The binder covered a patch of strands and loops on the mannan-binding lectin of Microcystis, where an isoleucine and a methionine lay among acidic side chains and exposed backbone groups. It was a 79-residue minibinder that met this surface with its second and third helices.

Target sequence: MPNFSHTCSSINYDPDSTILSAECQARDGEWLPTELRLSDHIGNIDGELQFGDQNFQETCQDCHLEFGDGEQSVWLVCTCQTMDGEWKSTQILLDSQIDNNDSQLEIG

Starting binder sequence: SLKKLERLIQDFFKKYDPPPSLKKLLKKFLERFKKLKSSGAPSKKIKRAIRYAKNHAKKYPEYADFFRELFREAEKLVN

Here is the predicted structure of the unmutated complex.
């Protein structure tokens, strides 16, 4: 499992831009700023957030980060629209697919 | 017919092996469509499900011909 949260700090999310930002440790130990636009990689399928899709922000609202177990995991939590037009609370573990590669956030 | 809708999706998966997210969309669409039809749901709910899938299909212009046929068949089943 990718674990970017273990080598990154100051992890933040801007719902207007859908950009995940952090300071991540490079191979030489320096902490450098990096960004990843989550809307390029996450979509909403019938009220469920899904990697390998895009533009979740078009049908989701109230998106924010939640941190688990002493900041060992980072979740994107949203309220997303289903095919039936209902709004469903949903979450996706960002650590499951996001890596820090030499200070660069990327999909693993 | 509903059977034709299902066959279109199955043939699409076999021929193109689409991305997992598109597979999930189409499986969820078929599941919801079947449930709405069998429960006698109002046409408005069925049309909403079709519109939802149409909006997602815009992400995949390379499969436009498939989606055009799929949604044409789905719309025949609304009435």
């Amino acid at each position: 499992m990718p674990n970017f949260s273990h080598t990154c700090s100051s992890i933040n999310y801007d719902p207007d831009s859908t950009i995940l930002s952090a300071e991540c440790q490079a191979r030489d130990g320096e902490w450098l700023p990096t960004e990843l636009r989550l809307s390029d990689h996450i979509g909403n399928i019938d009220g469920e957030l899904q990697f390998g899709d895009q533009n979740f922000q078009e049908t989701c609202q109230d998106c924010h980060l939640e941190f688990g177990d002493g900041e060992q995991s980072v979740w994107l939590v949203c309220t997303c629209q289903t095919m039936d037009g209902e709004w469903k609370s949903t979450q996706i573990l960002l650590d499951s697919q996001i890596d820090n590669n030499d200070s660069q956030l990327e999909i693993g | 017919s509903l059977k034709k809708l299902e066959r279109l999706i199955q043939d699409f998966f076999k021929k193109y092996d689409p991305p997992p997210s598109l597979k999930k969309l189409l499986k969820k669409f078929l599941e919801r469509f079947k449930k709405l039809k069998s429960s006698g749901a109002p046409s408005k709910k069925i049309k909403r499900a079709i519109r939802y899938a149409k909006n997602h299909a815009k992400k995949y212009p390379e499969y436009a011909d498939f989606f055009r046929e799929l949604f044409r068949e789905a719309e025949k089943l609304v009435n």

All structures and outcomes here were computed predictions, untested by experiment. Each design was made from the running best, initially the starting binder, and compared with it. Throughout, the substituted residues are the binder's, and the partners they touched are the lectin's.

The first design had phenylalanine in place of Lys28 and histidine in place of Tyr60. Lys28, on helix 2, had rested on the lectin's Asp46 and formed a salt bridge with Glu48, while Tyr60, in a loop, had grazed Asp53. The pair was predicted to be harmful. No reliable binding arrangement emerged, so the contacts could not explain why.

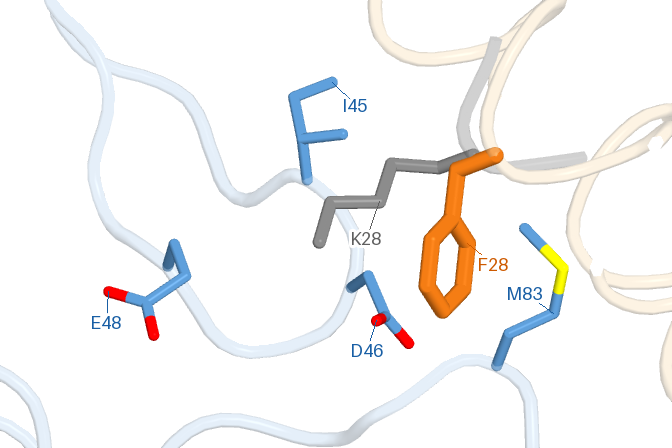
Phenylalanine (orange) in place of Lys28 (gray), with lectin Ile45, Asp46, Glu48 and Met83 in blue. The close-ups each come from a single predicted structure, whose polar contacts are dashed; the text counts only contacts that most of the models share.

Next came valine in place of Leu25 and arginine in place of Tyr52. Leu25, on helix 2, had brushed Ile45 and Met83. Tyr52, on helix 3, had lain against Thr82 and Met83 and hydrogen-bonded to the backbone of Asn44, Asp46 and Gln81. This design was inferior by the score. Its placement was uncertain, and neither substitution could be blamed alone.

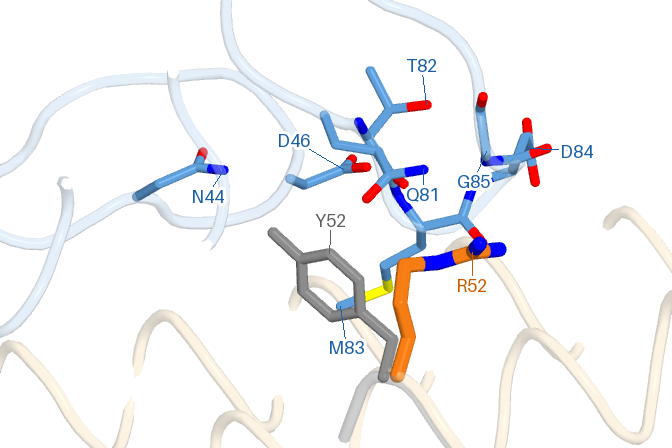
Arginine in place of Tyr52, overlaid on the earlier pose, near lectin Asn44, Asp46, Gln81 and Met83.

Phenylalanine in place of Leu25 was tried alone, altering that light contact with Ile45 and Met83. The modelled interaction got weaker. The binder had no dependable position, perhaps because a rigid ring fitted poorly here.

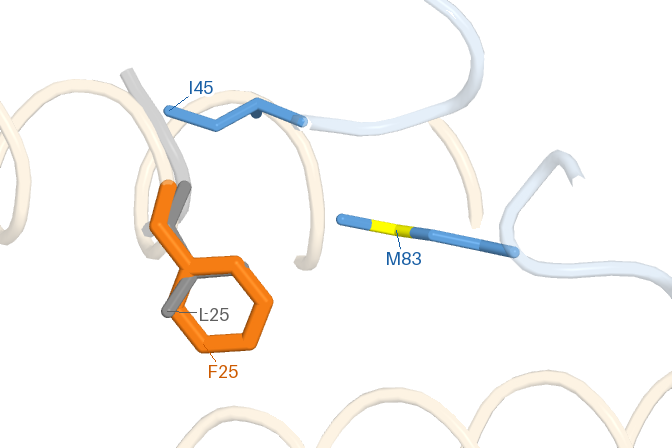
Phenylalanine in place of Leu25, beside lectin Ile45 and Met83.

Lysine in place of Arg32 accompanied phenylalanine in place of Tyr52, the residue bonded to the lectin's backbone. Arg32, on helix 2, had paired with Asp46 and Asp84 and leaned on Met83. The design was superior by the score and became the running best. Lys32 kept the arginine's partners, while Phe52 gave up the hydrogen bonds and sat against Ile45, Thr82 and Met83. The binder's Lys28 also reached Ile45, and its Ser21 bonded to Asp53. Better nonpolar packing may have contributed, though the substitutions were not separated.

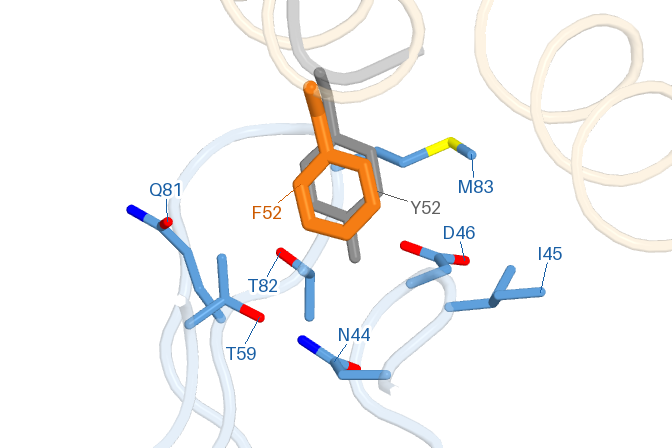
Phenylalanine in place of Tyr52, among lectin Asn44, Ile45, Thr82 and Met83.

Asparagine in place of Arg48 shortened a helix 3 side chain that had rested on Asp84. The change was predicted to be neutral and was not kept. Asparagine still touched Asp84, suggesting that this contact did not need a positive charge.

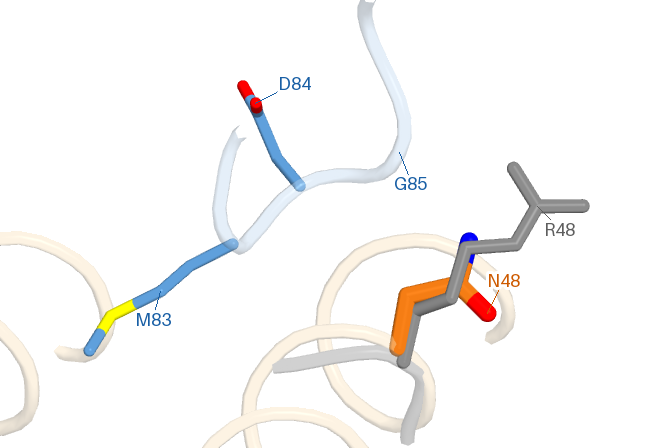
Asparagine in place of Arg48, near lectin Met83, Asp84 and Gly85.

Another design put arginine in place of Lys28 and tyrosine in place of Phe29. Both helix 2 residues had touched Met83, and Lys28 had also met Ile45 and Glu48. The modelled interaction got much weaker, and no trustworthy complex emerged. A hydroxyl beside Met83 or a bulkier charged group might have been responsible.

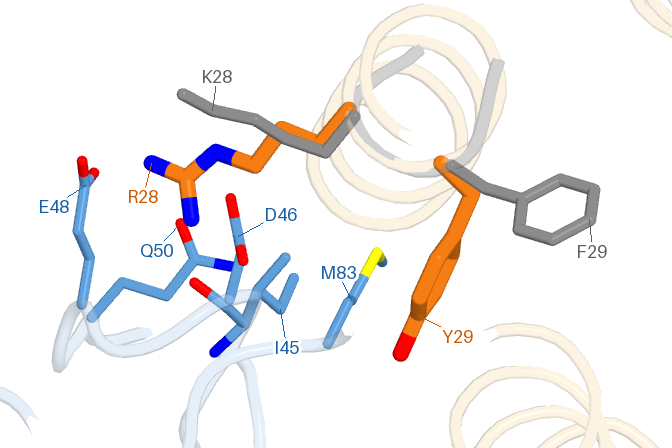
Arginine in place of Lys28 and tyrosine in place of Phe29, overlaid on the earlier pose, with lectin Ile45, Glu48 and Met83.

Tryptophan in place of Phe52 enlarged the ring that lay against Ile45, Thr82 and Met83. This was predicted to be highly deleterious. The binder could no longer be placed with confidence, possibly because the indole exceeded the available space.

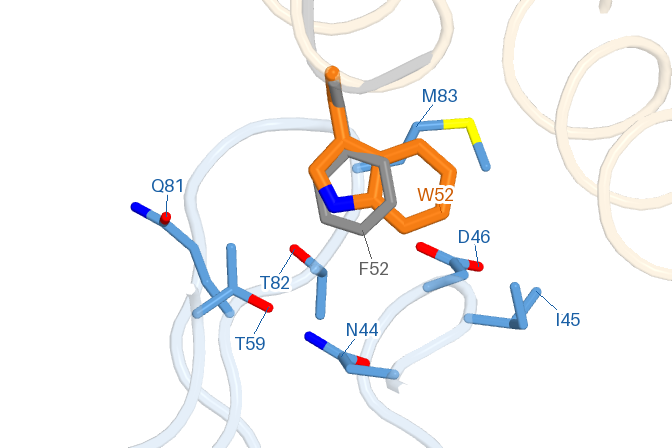
Tryptophan in place of Phe52, among lectin Ile45, Thr82 and Met83.

Isoleucine in place of Ser21, on helix 2, removed a hydroxyl that had bonded to Asp53. The modelled interaction got stronger, and the substitution was carried forward. Ile21 lay against Ile45, Gln50 and Asp53. Covering more of this surface probably outweighed losing both the hydrogen bond and a salt bridge between the binder's Lys24 and the lectin's Glu48.

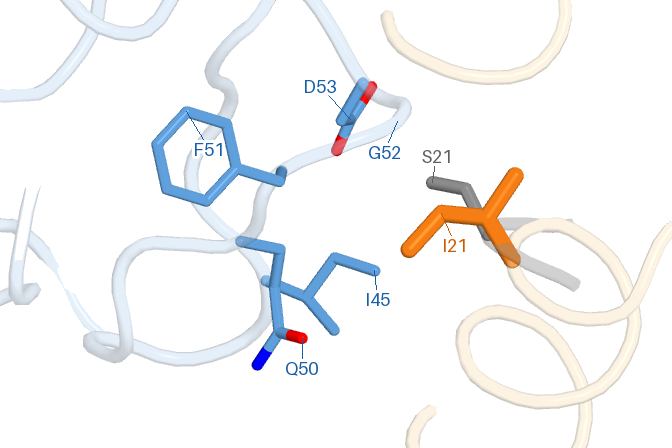
Isoleucine in place of Ser21, beside lectin Ile45, Gln50 and Asp53.

Tyrosine in place of Phe52 returned a hydroxyl to the ring, which by then touched Asn44, Ile45, Thr82 and Met83. By the score, the result was inferior. Tyrosine bonded to the backbone of Asn44 and Asp46 but lost the packing against Ile45. Those bonds apparently did not repay the lost contact and the cost of taking a hydroxyl out of water.

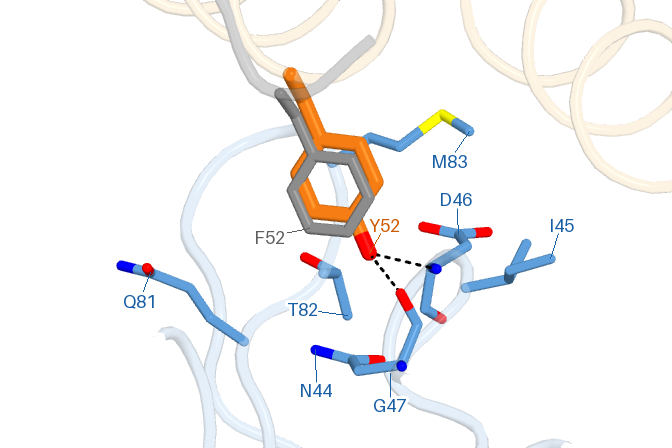
Tyrosine in place of Phe52, near lectin Asn44, Ile45, Asp46 and Met83.

Asparagine in place of Arg48 came up again, with the arginine now lying over Asp84 and Gly85. It was predicted to be harmless, and the running best stood. Asn48 touched only Asp84, so the reach to Gly85 seemed to matter little.

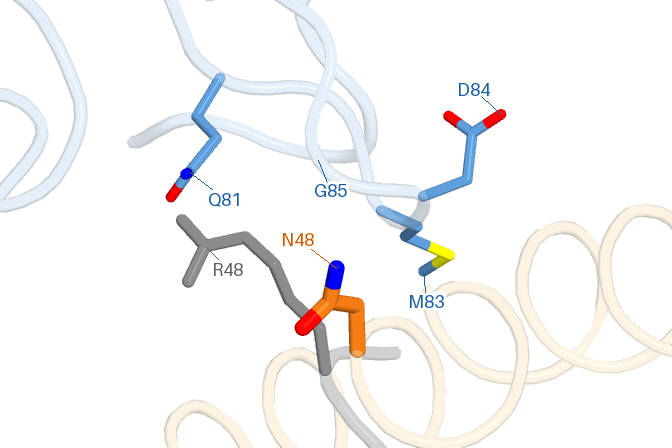
Asparagine in place of Arg48, with lectin Gln81, Met83, Asp84 and Gly85.

On helix 3, lysine in place of His56 came with arginine in place of Lys59. His56 had hydrogen-bonded to Asp53 and the Asn44 backbone, while Lys59 had paired with Asp53 and bonded to the Gln54 backbone. Together they were predicted to be beneficial, and both were kept. Lys56 preserved the Asn44 bond, Arg59 bonded to the Gly52 backbone, and each formed a salt bridge with Asp53. Extra positive charge around that aspartate was a plausible reason, though the credit belonged to the pair.

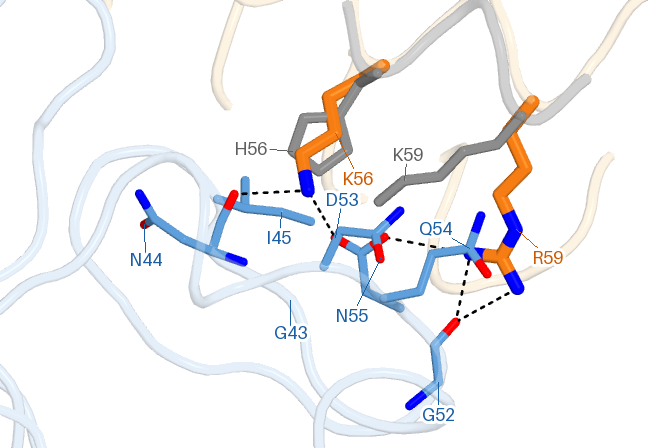
Lysine in place of His56 and arginine in place of Lys59, near lectin Asn44, Gly52, Asp53 and Gln54.

Arginine in place of Leu25 put a charge where leucine had rested on Ile45. The design was far inferior by the score. Arginine still touched Ile45, bonded to the Asn44 backbone and paired with Asp53, while several helix 3 contacts shifted. Burying a charge beside nonpolar side chains probably cost more than the new bonds returned.

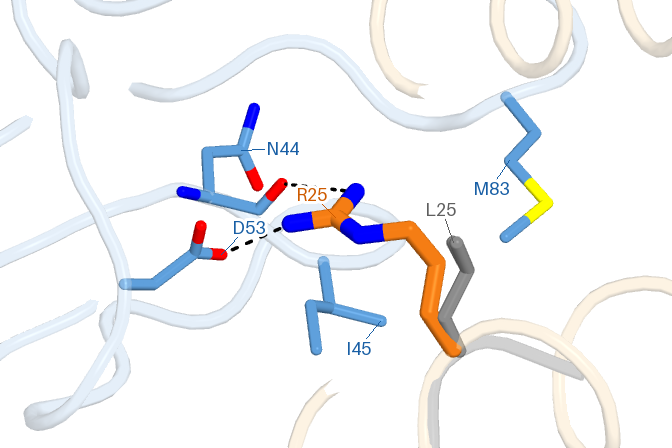
Arginine in place of Leu25, among lectin Asn44, Ile45, Asp53 and Met83.

Methionine in place of Lys32 removed the charge that had paired with Asp46 and Asp84. The modelled interaction stayed about as strong, and lysine was retained. Methionine lost both salt bridges but still lay against Met83 and Asp84, suggesting that a long nonpolar chain could serve equally well.

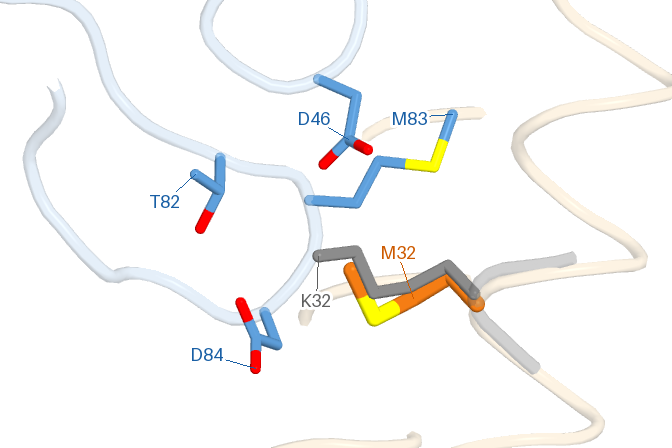
Methionine in place of Lys32, beside lectin Asp46, Met83 and Asp84.

Glutamine in place of Lys24 was combined with histidine in place of Lys56. Lys24, on helix 2, had touched Ile45 and hydrogen-bonded to Gln50, and Lys56 had engaged Asn44 and Asp53. The combination was predicted to be deleterious. Gln24 scarcely reached its neighbours, and His56 made a hydrogen bond to Asp53 instead of a salt bridge. Either loss could have mattered.

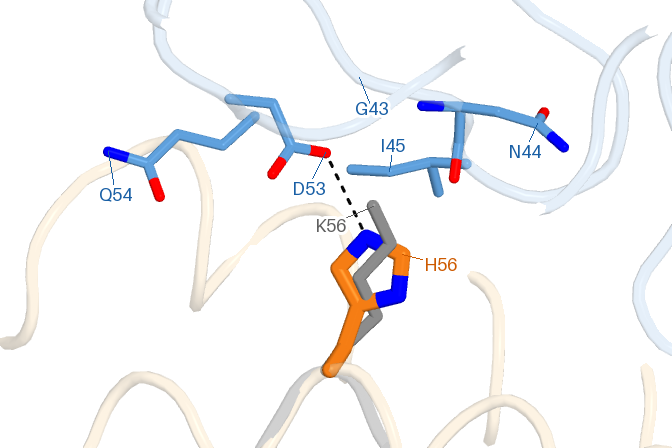
Histidine in place of Lys56, near lectin Asn44 and Asp53.

Then came glycine in place of Ile21 and phenylalanine in place of Lys28. Ile21 had covered Ile45, Gln50 and Asp53, while Lys28 had touched Ile45 and paired with Glu48. The modelled interaction became far weaker. Gly21 only skimmed Ile45 and Gly52, and Phe28 met Ile45 and Glu48 without a salt bridge. Lost packing, lost charge and glycine's tendency to loosen helices were all possible causes.

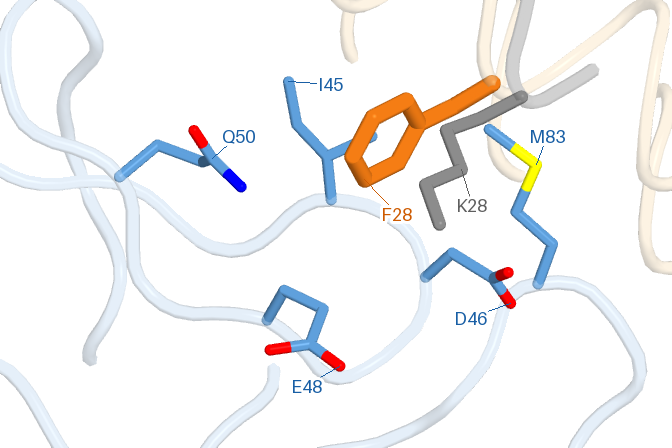
Phenylalanine in place of Lys28, with lectin Ile45, Glu48 and Gln50.

Tyrosine in place of Phe52 and histidine in place of Lys56 restored two starting residues. Phe52 had touched Asn44, Ile45 and Met83, and Lys56 had held Asn44 and Asp53. This design proved inferior by the score. Tyrosine again traded Ile45 for backbone hydrogen bonds, and histidine lost Asp53. The result agreed with that for tyrosine alone, leaving histidine's share unknown.

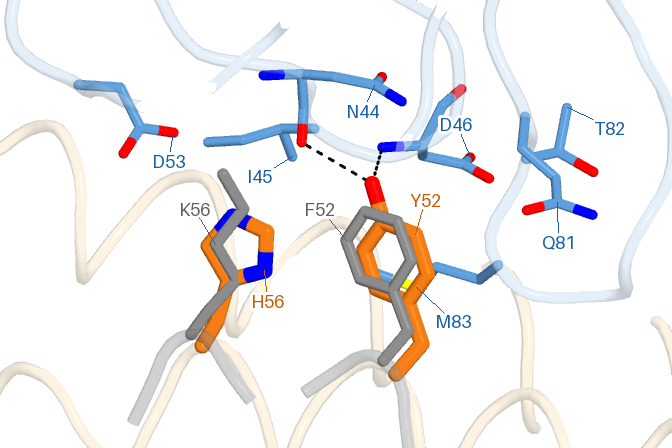
Tyrosine in place of Phe52 and histidine in place of Lys56, near lectin Asn44, Ile45, Asp46 and Asp53.

Leucine in place of Lys24 changed a side chain that had lain along Ile45 and Gln50 and hydrogen-bonded to the latter. It was predicted to be helpful and entered the running best. Leucine kept both packing partners without the bond, so the position seemed to suit a compact nonpolar group better than a flexible charged one.

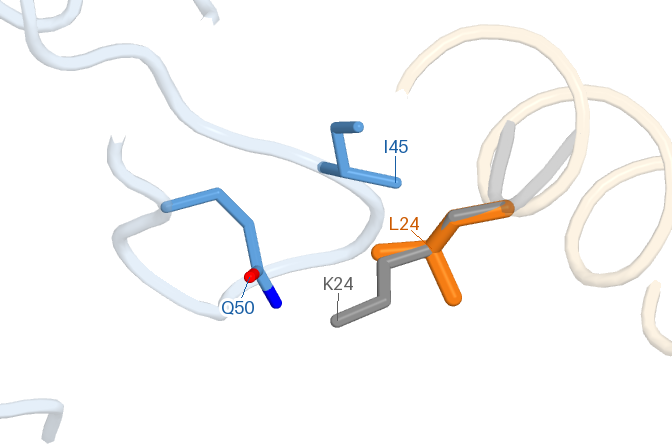
Leucine in place of Lys24, beside lectin Ile45 and Gln50.

Lysine in place of Phe29 was paired with glycine in place of Arg48. Phe29 had rested on Met83, and Arg48 on Asp84 and Gly85. These substitutions were predicted to be very harmful, and the binding geometry became uncertain. Since position 48 had tolerated asparagine, suspicion fell on losing the ring beside Met83, although glycine could also have unsettled helix 3.

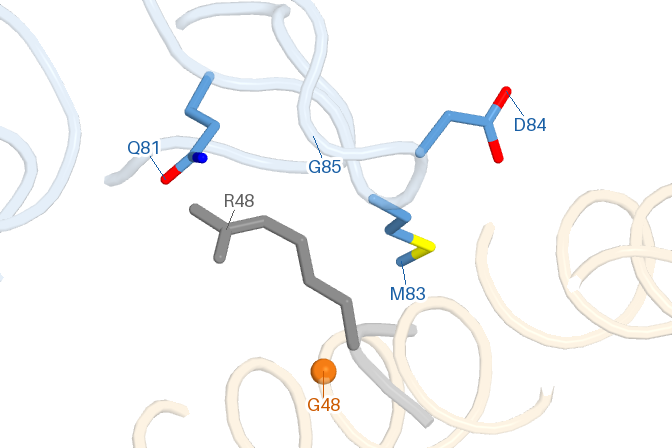
Glycine in place of Arg48, near lectin Met83, Asp84 and Gly85.

Methionine in place of Leu25 lengthened a side chain that had touched Ile45. The design was equivalent by the score, so leucine stayed. Methionine lay against Met83 instead, apparently exchanging one nonpolar contact for another of similar worth.

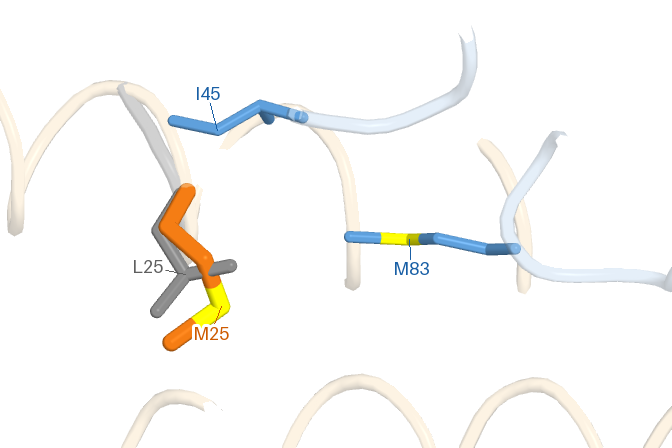
Methionine in place of Leu25, beside lectin Ile45 and Met83.

The overall best design carried the new residues Ile21, Leu24, Lys32, Phe52, Lys56 and Arg59. It was far superior to the start by the score, and its interface was predicted with confidence.

Final binder sequence: SLKKLERLIQDFFKKYDPPPILKLLLKKFLEKFKKLKSSGAPSKKIKRAIRFAKNKAKRYPEYADFFRELFREAEKLVN

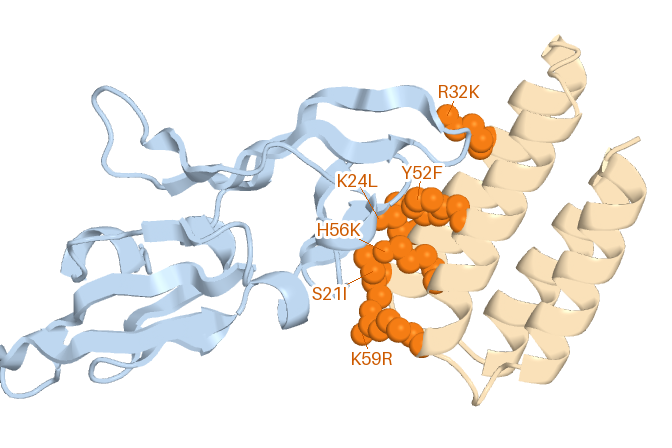
The final complex, with the lectin pale blue, the binder pale orange and the side chains that differ from the start as orange spheres.

The predictions favored a binder that covered the lectin's Ile45 and Met83 with well-fitted nonpolar side chains: isoleucine at 21, leucine at 24, leucine or methionine at 25, and phenylalanine at 29 and 52. Beside that core, they favored Lys56 and Arg59, as a pair, facing the lectin's Asp53. Binder position 32 accepted lysine or methionine, and 48 arginine or asparagine. Lys28 seemed worth keeping, though it was never changed alone. The choices to avoid were phenylalanine or arginine at 25, tyrosine or tryptophan at 52 and, on evidence from paired substitutions only, glycine in the contact helices or a more polar residue at 29. Within the nonpolar core, the predictions preferred a close fit to extra hydrogen bonds or salt bridges.